Interviewer: This site on a HutD family protein mixes aromatic rings and prolines with exposed loop backbone, so a binder must cover greasy surface while satisfying polar groups.

The target is: MRTRFAYEQLPVSRWRNGGGETREIISYPPGEVQFAWRASIATISADGPFSPFPGIDRVITLLHGDSVVLESEHAQQRLTPLQPWAFPGEWAVEAKISGSCQDFNIMTRRDSWRSAVSIAQHVVSSEHGVAWVVAGTWQTASGEMLAVNQGIWWLDEPTQLAPQTPDAQLLFVALSRVE

The starting design, a 66-residue minibinder, is: MITFEEAKERLEALLDFYKRTPVEDEEANRRFREAIEMVKAGDLTDDEKNQLLDLIYSIYKLKGYQ

Modelled complex:
């Protein structure tokens, strides 16, 4: 299974405190409350909490904005654009911002899935994954073309993406089952 | 620390409350956080944990936070 998506097509959930919104890319398996893995893009408009997710490993990558500090009893982490940061979903995290920002999230159920997140400038491939175009143009080996603010996710269908422009940058999530 | 049955009853009531009340409520949120802490620290069977997590994730879906 392989599905292309664009930012403006993603369903939006506004946060109850009015401090942001979440755009869901995919929650696997579909229709299940307790997901095995989930990808999303969030906009943070005010200081506020993240949801703790027991049993989940998270990786967050800042896409836009230049100052986000994630605070918890375990860490105080300033996010740098396009530098993935991993943390356990159990942490009670508060975001502190100095302006609106946007981030990419991948969540995996710790006992069944793993993610590896990178910003790629060369060919990448995996059996399962999520990709989001940060800069330039990308193409899959099967010919699907992707531009900025577009992406693709795949499951049980080996997918390869190659840069098509010298400025290309891809947020690449390789997903694997825990064996 | 509250028991599994107390946590389940609380989460069921909170889910109904959040469905009817589309804004944040400080008291409800405090009680919700206490139930989450029980799951994080509690001595629960796999079935008990799964029951509480279904309720917790349903509440998260209503709240929308990442």
């Amino acid at each position: 299974m392989r599905t292309r998506f664009a930012y403006e097509q993603l369903p939006v959930s506004r946060w109850r405190n009015g401090g942001g919104e979440t755009r869901e890319i995919i929650s696997y398996p579909p229709g299940e409350v307790q997901f095995a893995w989930r990808a999303s893009i969030a906009t943070i408009s005010a200081d506020g909490p993240f949801s703790p997710f027991p049993g989940i490993d998270r990786v967050i990558t800042l896409l836009h904005g230049d100052s986000v500090v994630l605070e918890s009893e375990h860490a105080q982490q300033r996010l740098t654009p396009l530098q993935p940061w991993a943390f356990p979903g159990e942490w009670a995290v508060e975001a502190k911002i100095s302006g609106s920002c946007q981030d990419f999230n991948i969540m995996t159920r710790r006992d069944s899935w793993r993610s590896a997140v990178s910003i790629a400038q060369h060919v990448v491939s995996s059996e399962h994954g999520v990709a989001w175009v940060v800069a330039g143009t990308w193409q899959t080996a099967s010919g699907e073309m992707l531009a900025v603010n577009q992406g693709i996710w795949w499951l049980d269908e080996p997918t390869q993406l190659a840069p098509q422009t010298p400025d290309a940058q891809l947020l690449f999530v390789a997903l694997s089952r825990v064996e | 620390m509250i028991t599994f049955e107390e946590a389940k009853e609380r989460l069921e009531a909170l889910l109904d409350f959040y469905k009817r009340t589309p804004v944040e409520d400080e008291e409800a949120n405090r009680r919700f956080r206490e139930a989450i802490e029980m799951v994080k620290a509690g001595d629960l069977t796999d079935d008990e944990k799964n029951q509480l997590l279904d309720l917790i994730y349903s509440i998260y879906k209503l709240k929308g936070y990442q």

What kind of evidence do we have?

Designer: Every structure and binding outcome here is computed, not measured. Each variant is compared with the baseline, the best design so far.

Interviewer: Does L53R/Y60W/G64S/Y65W bind more tightly than the starting design?

Designer: No, predicted binding is far weaker. Originally, Leu53 and Tyr60 in the binder's third helix cover target Pro54 and Pro52 respectively, while Gly64 and Tyr65 in its tail engage target Trp15. The variant has no reliable pose, and no single mutation can be blamed.

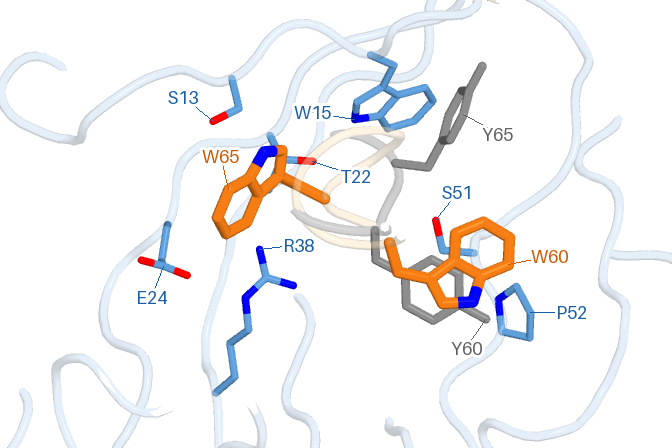
Y65W and Y60W, with old side chains gray, new ones orange and target residues, including Trp15 and Pro52, blue. Only one of the repeated predictions is pictured each time, with dashes for its possible hydrogen bonds; the text counts only contacts that most of the models share.

Interviewer: Does Y18K/Y57A/Q66K outperform the baseline?

Designer: No, it is predicted to underperform badly, with no convincing placement. It replaces the binder's first-helix Tyr18, whose backbone bonds to target Arg16; Tyr57, which lies against target Phe35 and Phe53; and Gln66, which hydrogen-bonds to target Asp103 and Asn105. Disturbing these scattered attachments together may be too much.

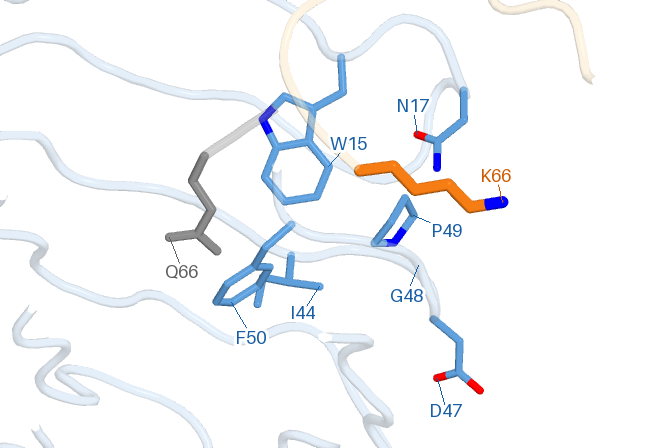
Q66K, laid onto the earlier design's pose, near target Trp15, Asn17 and Phe50.

Interviewer: Where does L53N/K63Y/Q66F stand?

Designer: Far behind in predicted binding, and its pose is uncertain. Binder Leu53 turns polar, and Lys63, which rests against target Arg16, turns aromatic. Phenylalanine also cannot supply the side-chain hydrogen bonds of binder Gln66, which may contribute.

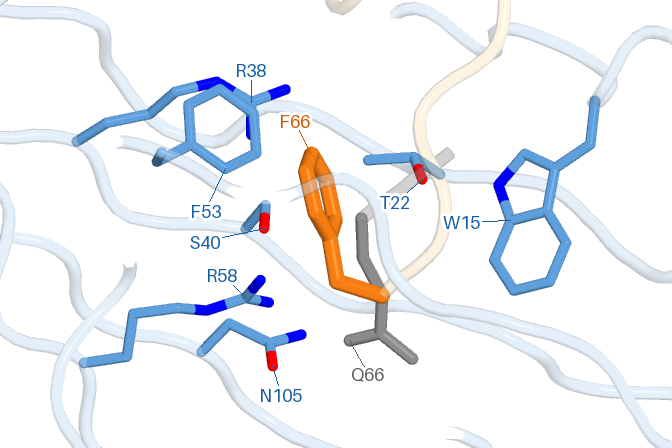
Q66F among target Trp15, Phe53, Arg58 and Asn105.

Interviewer: Would E37K hurt the binder's grip?

Designer: No, it is expected to improve it, and this becomes the baseline. Neither residue at this second-helix position touches the target steadily. Binder Tyr65 gains contact with target Phe50 and binder Glu24 loses target Asn17, but the contacts don't clearly explain the benefit.

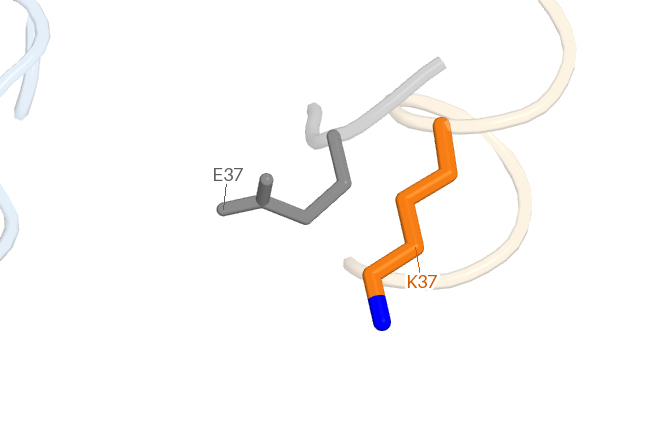
E37K, with no target residue close enough to draw.

Interviewer: Does E24R/L53M/D54I/Y65T bind less or more avidly?

Designer: Far less avidly, by prediction, and without a dependable pose. In the baseline, binder Glu24, Leu53 and Asp54 meet target Arg16, Pro54 and Gln34 respectively, and binder Tyr65 spans target Trp15, Pro49 and Phe50. Losing that ring and the aspartate's hydrogen bond plausibly contributes.

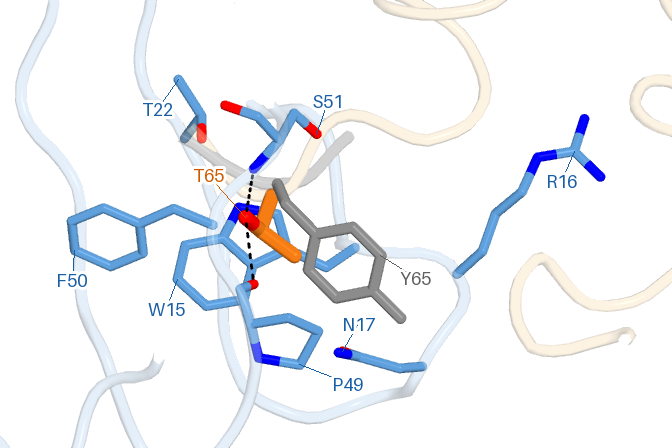
Y65T beside target Trp15, Asn17, Pro49 and Phe50.

Interviewer: Does L53H/Y57H/Y65F cost us anything?

Designer: Yes, predicted binding drops. Binder His53 still touches target Pro54, but His57 gives up target Val33 and Gln34 while reaching target Ile56. Binder Phe65 keeps most of its packing but lacks the hydroxyl for bonding to target Asn17's backbone. Either loss could matter.

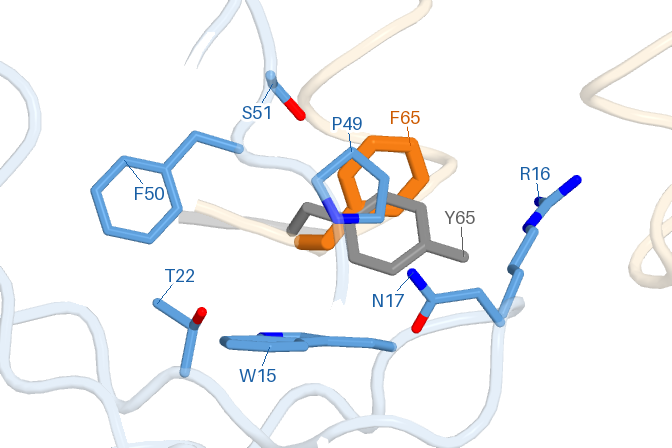
Y65F beside target Trp15, Asn17 and Phe50.

Interviewer: Does P22G/V23T/Y60A bind more tightly?

Designer: Yes, it is modelled as tighter, and all three mutations carry forward. In the binder's loop, position 22 still only grazes target Arg16, while Thr23 gains a backbone hydrogen bond to it. Binder Ala60 keeps target Phe53 but releases Ser51 and Pro52. Binder Phe32 and Ile36 now reach that proline, and binder Ile56 meets target Pro54, so a smaller residue may let the helices settle closer.

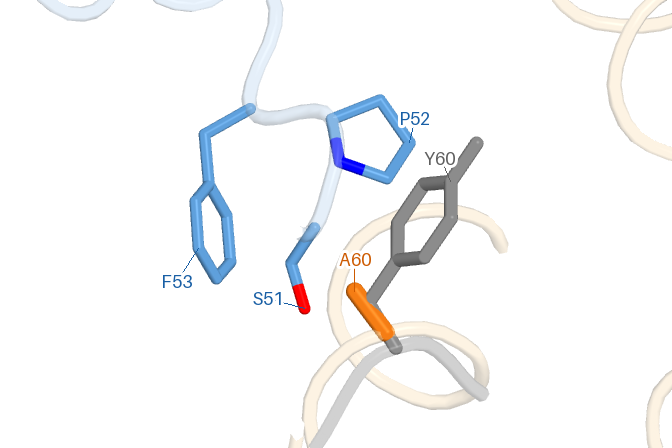
Y60A facing target Ser51, Pro52 and Phe53.

Interviewer: Does I2V/G22P/A60Y outperform this baseline?

Designer: No, it falls far short in the prediction. Binder position 2 makes no steady contact, and Pro22 only brushes target Arg16. Binder Tyr60 regains target Ser51 and Pro52, but binder Phe32 loses that proline and Thr23 loses its hydrogen bond. The ring may obstruct its neighbours.

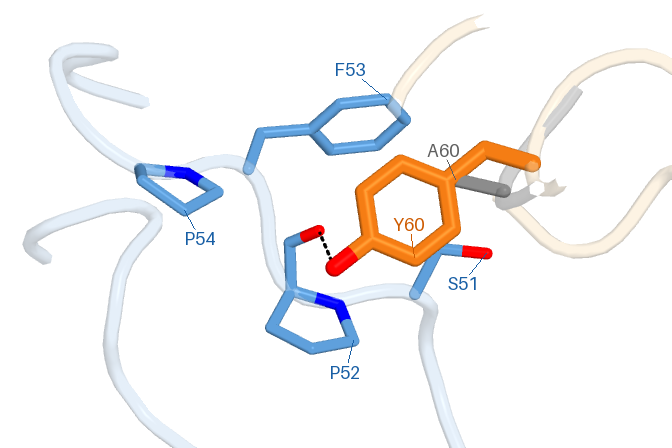
A60Y beside target Ser51 through Pro54.

Interviewer: Where does Y65M stand?

Designer: Behind the baseline in predicted binding. Methionine keeps target Trp15 and Asn17 but loses packing against Arg16, Pro49, Phe50 and Ser51, plus the bond to Asn17's backbone. This tail position seems to suit a broad ring with a polar tip.

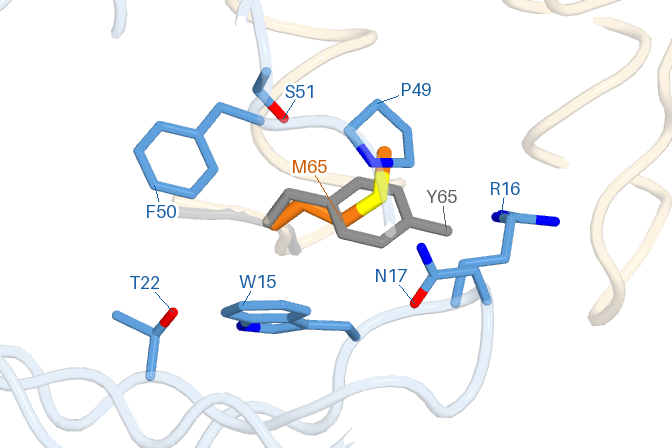
Y65M among target Trp15, Asn17, Pro49 and Phe50.

Interviewer: Would G22P/T23V/K63R/Q66N hurt the grip?

Designer: No, predicted binding holds about steady, and the baseline stays. Binder Arg63 preserves backbone pairing with target Arg16, and binder Asn66, another amide, reproduces glutamine's contacts. The binder's loop reverts and loses Thr23's hydrogen bond, suggesting that bond is dispensable.

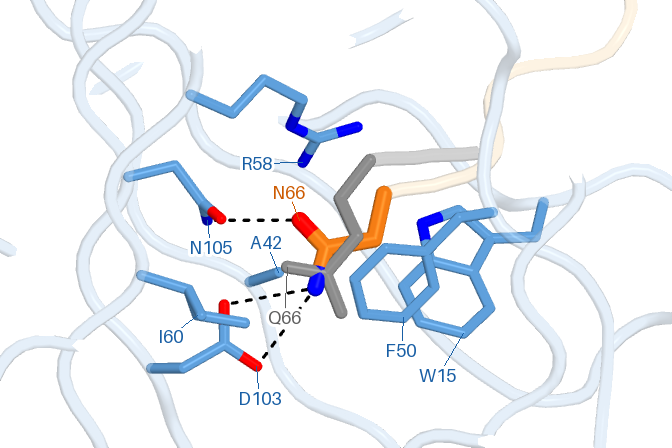
Q66N near target Trp15, Arg58, Asp103 and Asn105.

Interviewer: Does R33I/I36V/K40V/K63R bind less or more avidly?

Designer: More avidly, as computed, making it the baseline. On the binder's second helix, Ile33 and Val40 replace charged residues that lacked steady contacts. The first covers target Pro52, the second target Pro54 and Glu90, and binder Val36 touches both prolines. Binder Arg63 keeps the backbone pairing, and binder Lys37 gains a salt bridge to target Glu73. Nonpolar side chains plausibly suit proline rings, though no mutation is isolated.

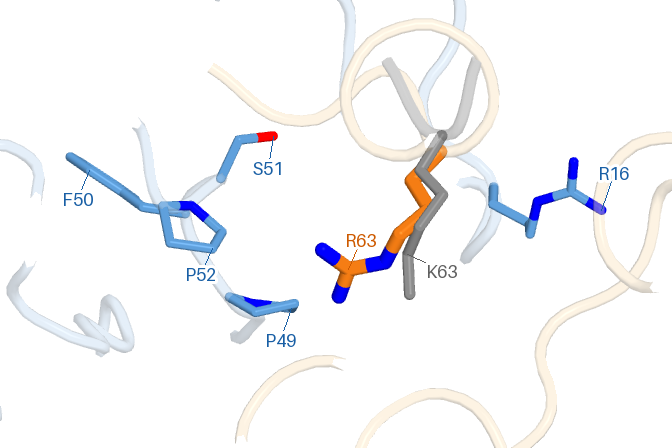
K63R near target Arg16 and Pro49 through Pro52.

Interviewer: Does A60Y alone cost anything?

Designer: Yes, a great deal of predicted binding. Tyrosine adds packing against target Ser51 and Pro52 and a hydrogen bond to the latter's backbone. However, binder Tyr57 and Tyr65 lose their bonds to the backbones of target Pro54 and Asn17. I infer that bulk here disturbs the wider fit.

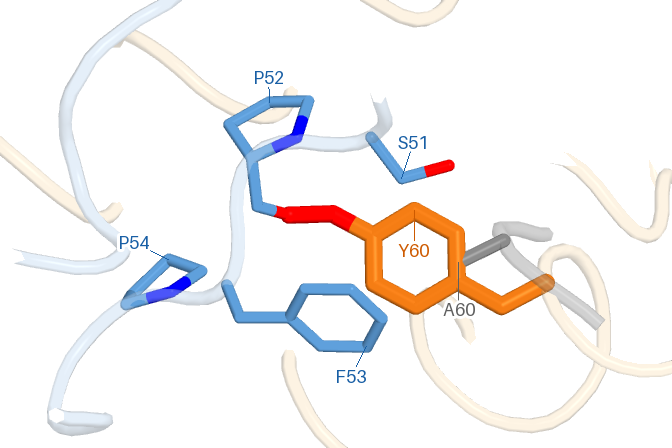
A60Y against target Ser51, Pro52, Phe53 and Pro54.

Interviewer: Does V40T/R63Y/G64S bind more tightly?

Designer: No, modelled binding is much weaker. Binder Thr40 hardly reaches target Pro54 and Glu90. Binder Tyr63 abandons backbone pairing with target Arg16 to lie against Pro49 and Ser51, and binder Ser64 bonds to target Ser51 instead of Trp15 and Thr22. The tail appears to shift, since its Tyr65 loses hydrogen bonds too.

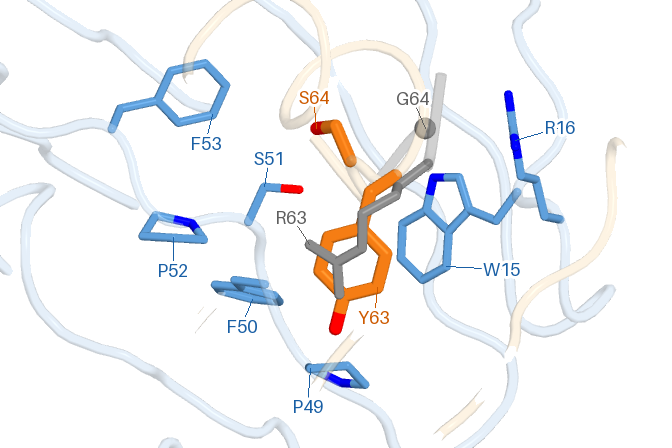
R63Y and G64S near target Trp15, Arg16, Pro49 and Ser51.

Interviewer: Does G22I/K37E/A60Y/R63E outperform the baseline?

Designer: No, it is predicted to do far worse. Binder Ile22 remains peripheral, and Glu63 exchanges backbone pairing for a salt bridge with target Arg16. Binder Glu37 loses the bridge to target Glu73, and binder Tyr60 reaches target Ser51. That tyrosine is harmful alone, so the charge reversals' share is unclear.

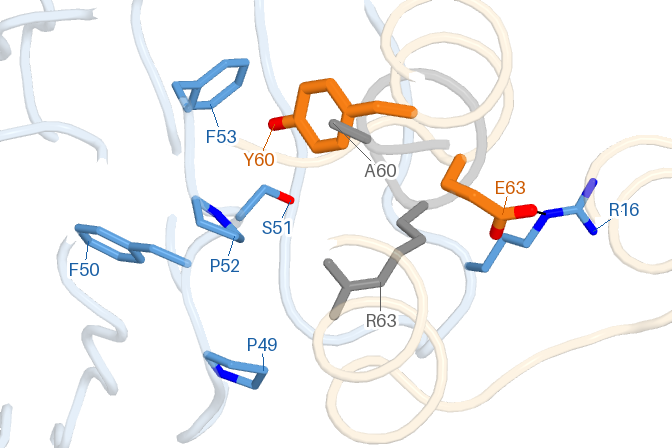
R63E and A60Y near target Arg16, Ser51 and Phe53.

Interviewer: Where does V36F/A60L/G64R stand?

Designer: Far behind, according to the prediction. Binder Phe36 leaves target Pro52 while keeping Pro54 and adding Gly55. Binder Leu60 adds target Phe35, and binder Arg64 keeps its backbone bonds and adds target Ser13. Meanwhile, binder Tyr18 and Thr21 lose contacts with target Arg16, so the larger residues may displace the binder.

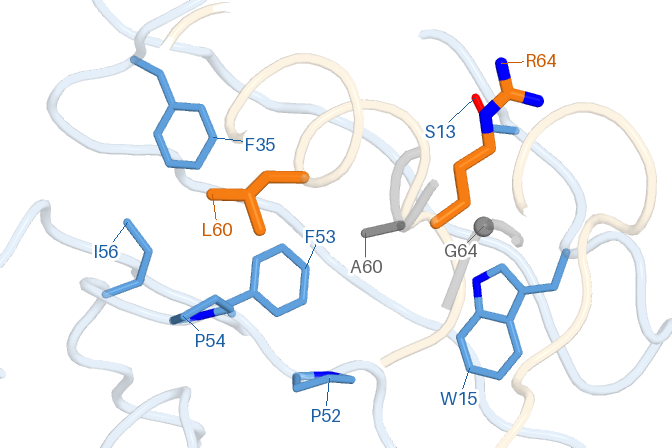
G64R and A60L near target Ser13, Trp15, Phe35 and Phe53.

Interviewer: Which design is best overall?

Designer: The one carrying P22G/V23T/R33I/I36V/E37K/K40V/Y60A/K63R. It is predicted to bind far better than the start, with a confidently modelled interface.

Its sequence is: MITFEEAKERLEALLDFYKRTGTEDEEANRRFIEAVKMVVAGDLTDDEKNQLLDLIYSIAKLRGYQ

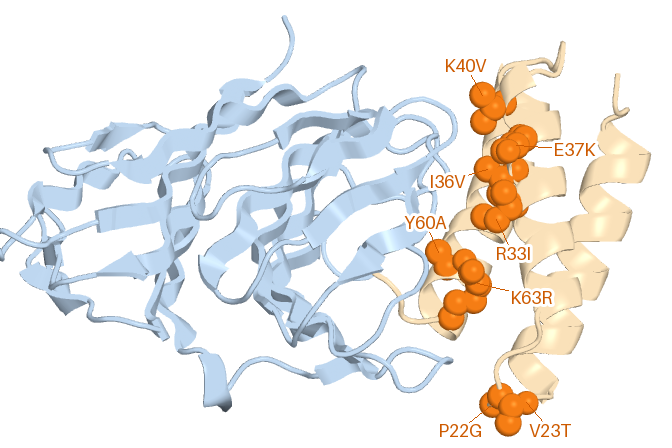
The final complex, with the target pale blue, the binder pale orange and side chains that differ from the start as orange spheres.

Interviewer: What does this target want from a binder?

Designer: The predictions favor compact nonpolar cover for target Pro52, Phe53 and Pro54, supplied by binder Ile33, Val36, Val40 and a small Ala60, alongside Phe32, Leu53 and Ile56. Binder Tyr57 adds a ring and a hydrogen bond, while Lys37 offers a positive charge near target Glu73.

They also favor a binder tail whose backbone bonds to target Arg16, Trp15 and Ser51, with lysine or arginine at 63, glycine at 64, tyrosine at 65 and an amide at 66 for target Asp103 and Asn105. Only positions 37, 60 and 65 are tested singly, so the other preferences are less certain.

The predictions argue against tyrosine at 60, removing the ring at 65, and combinations that gain local contacts while disrupting the tail's backbone bonds.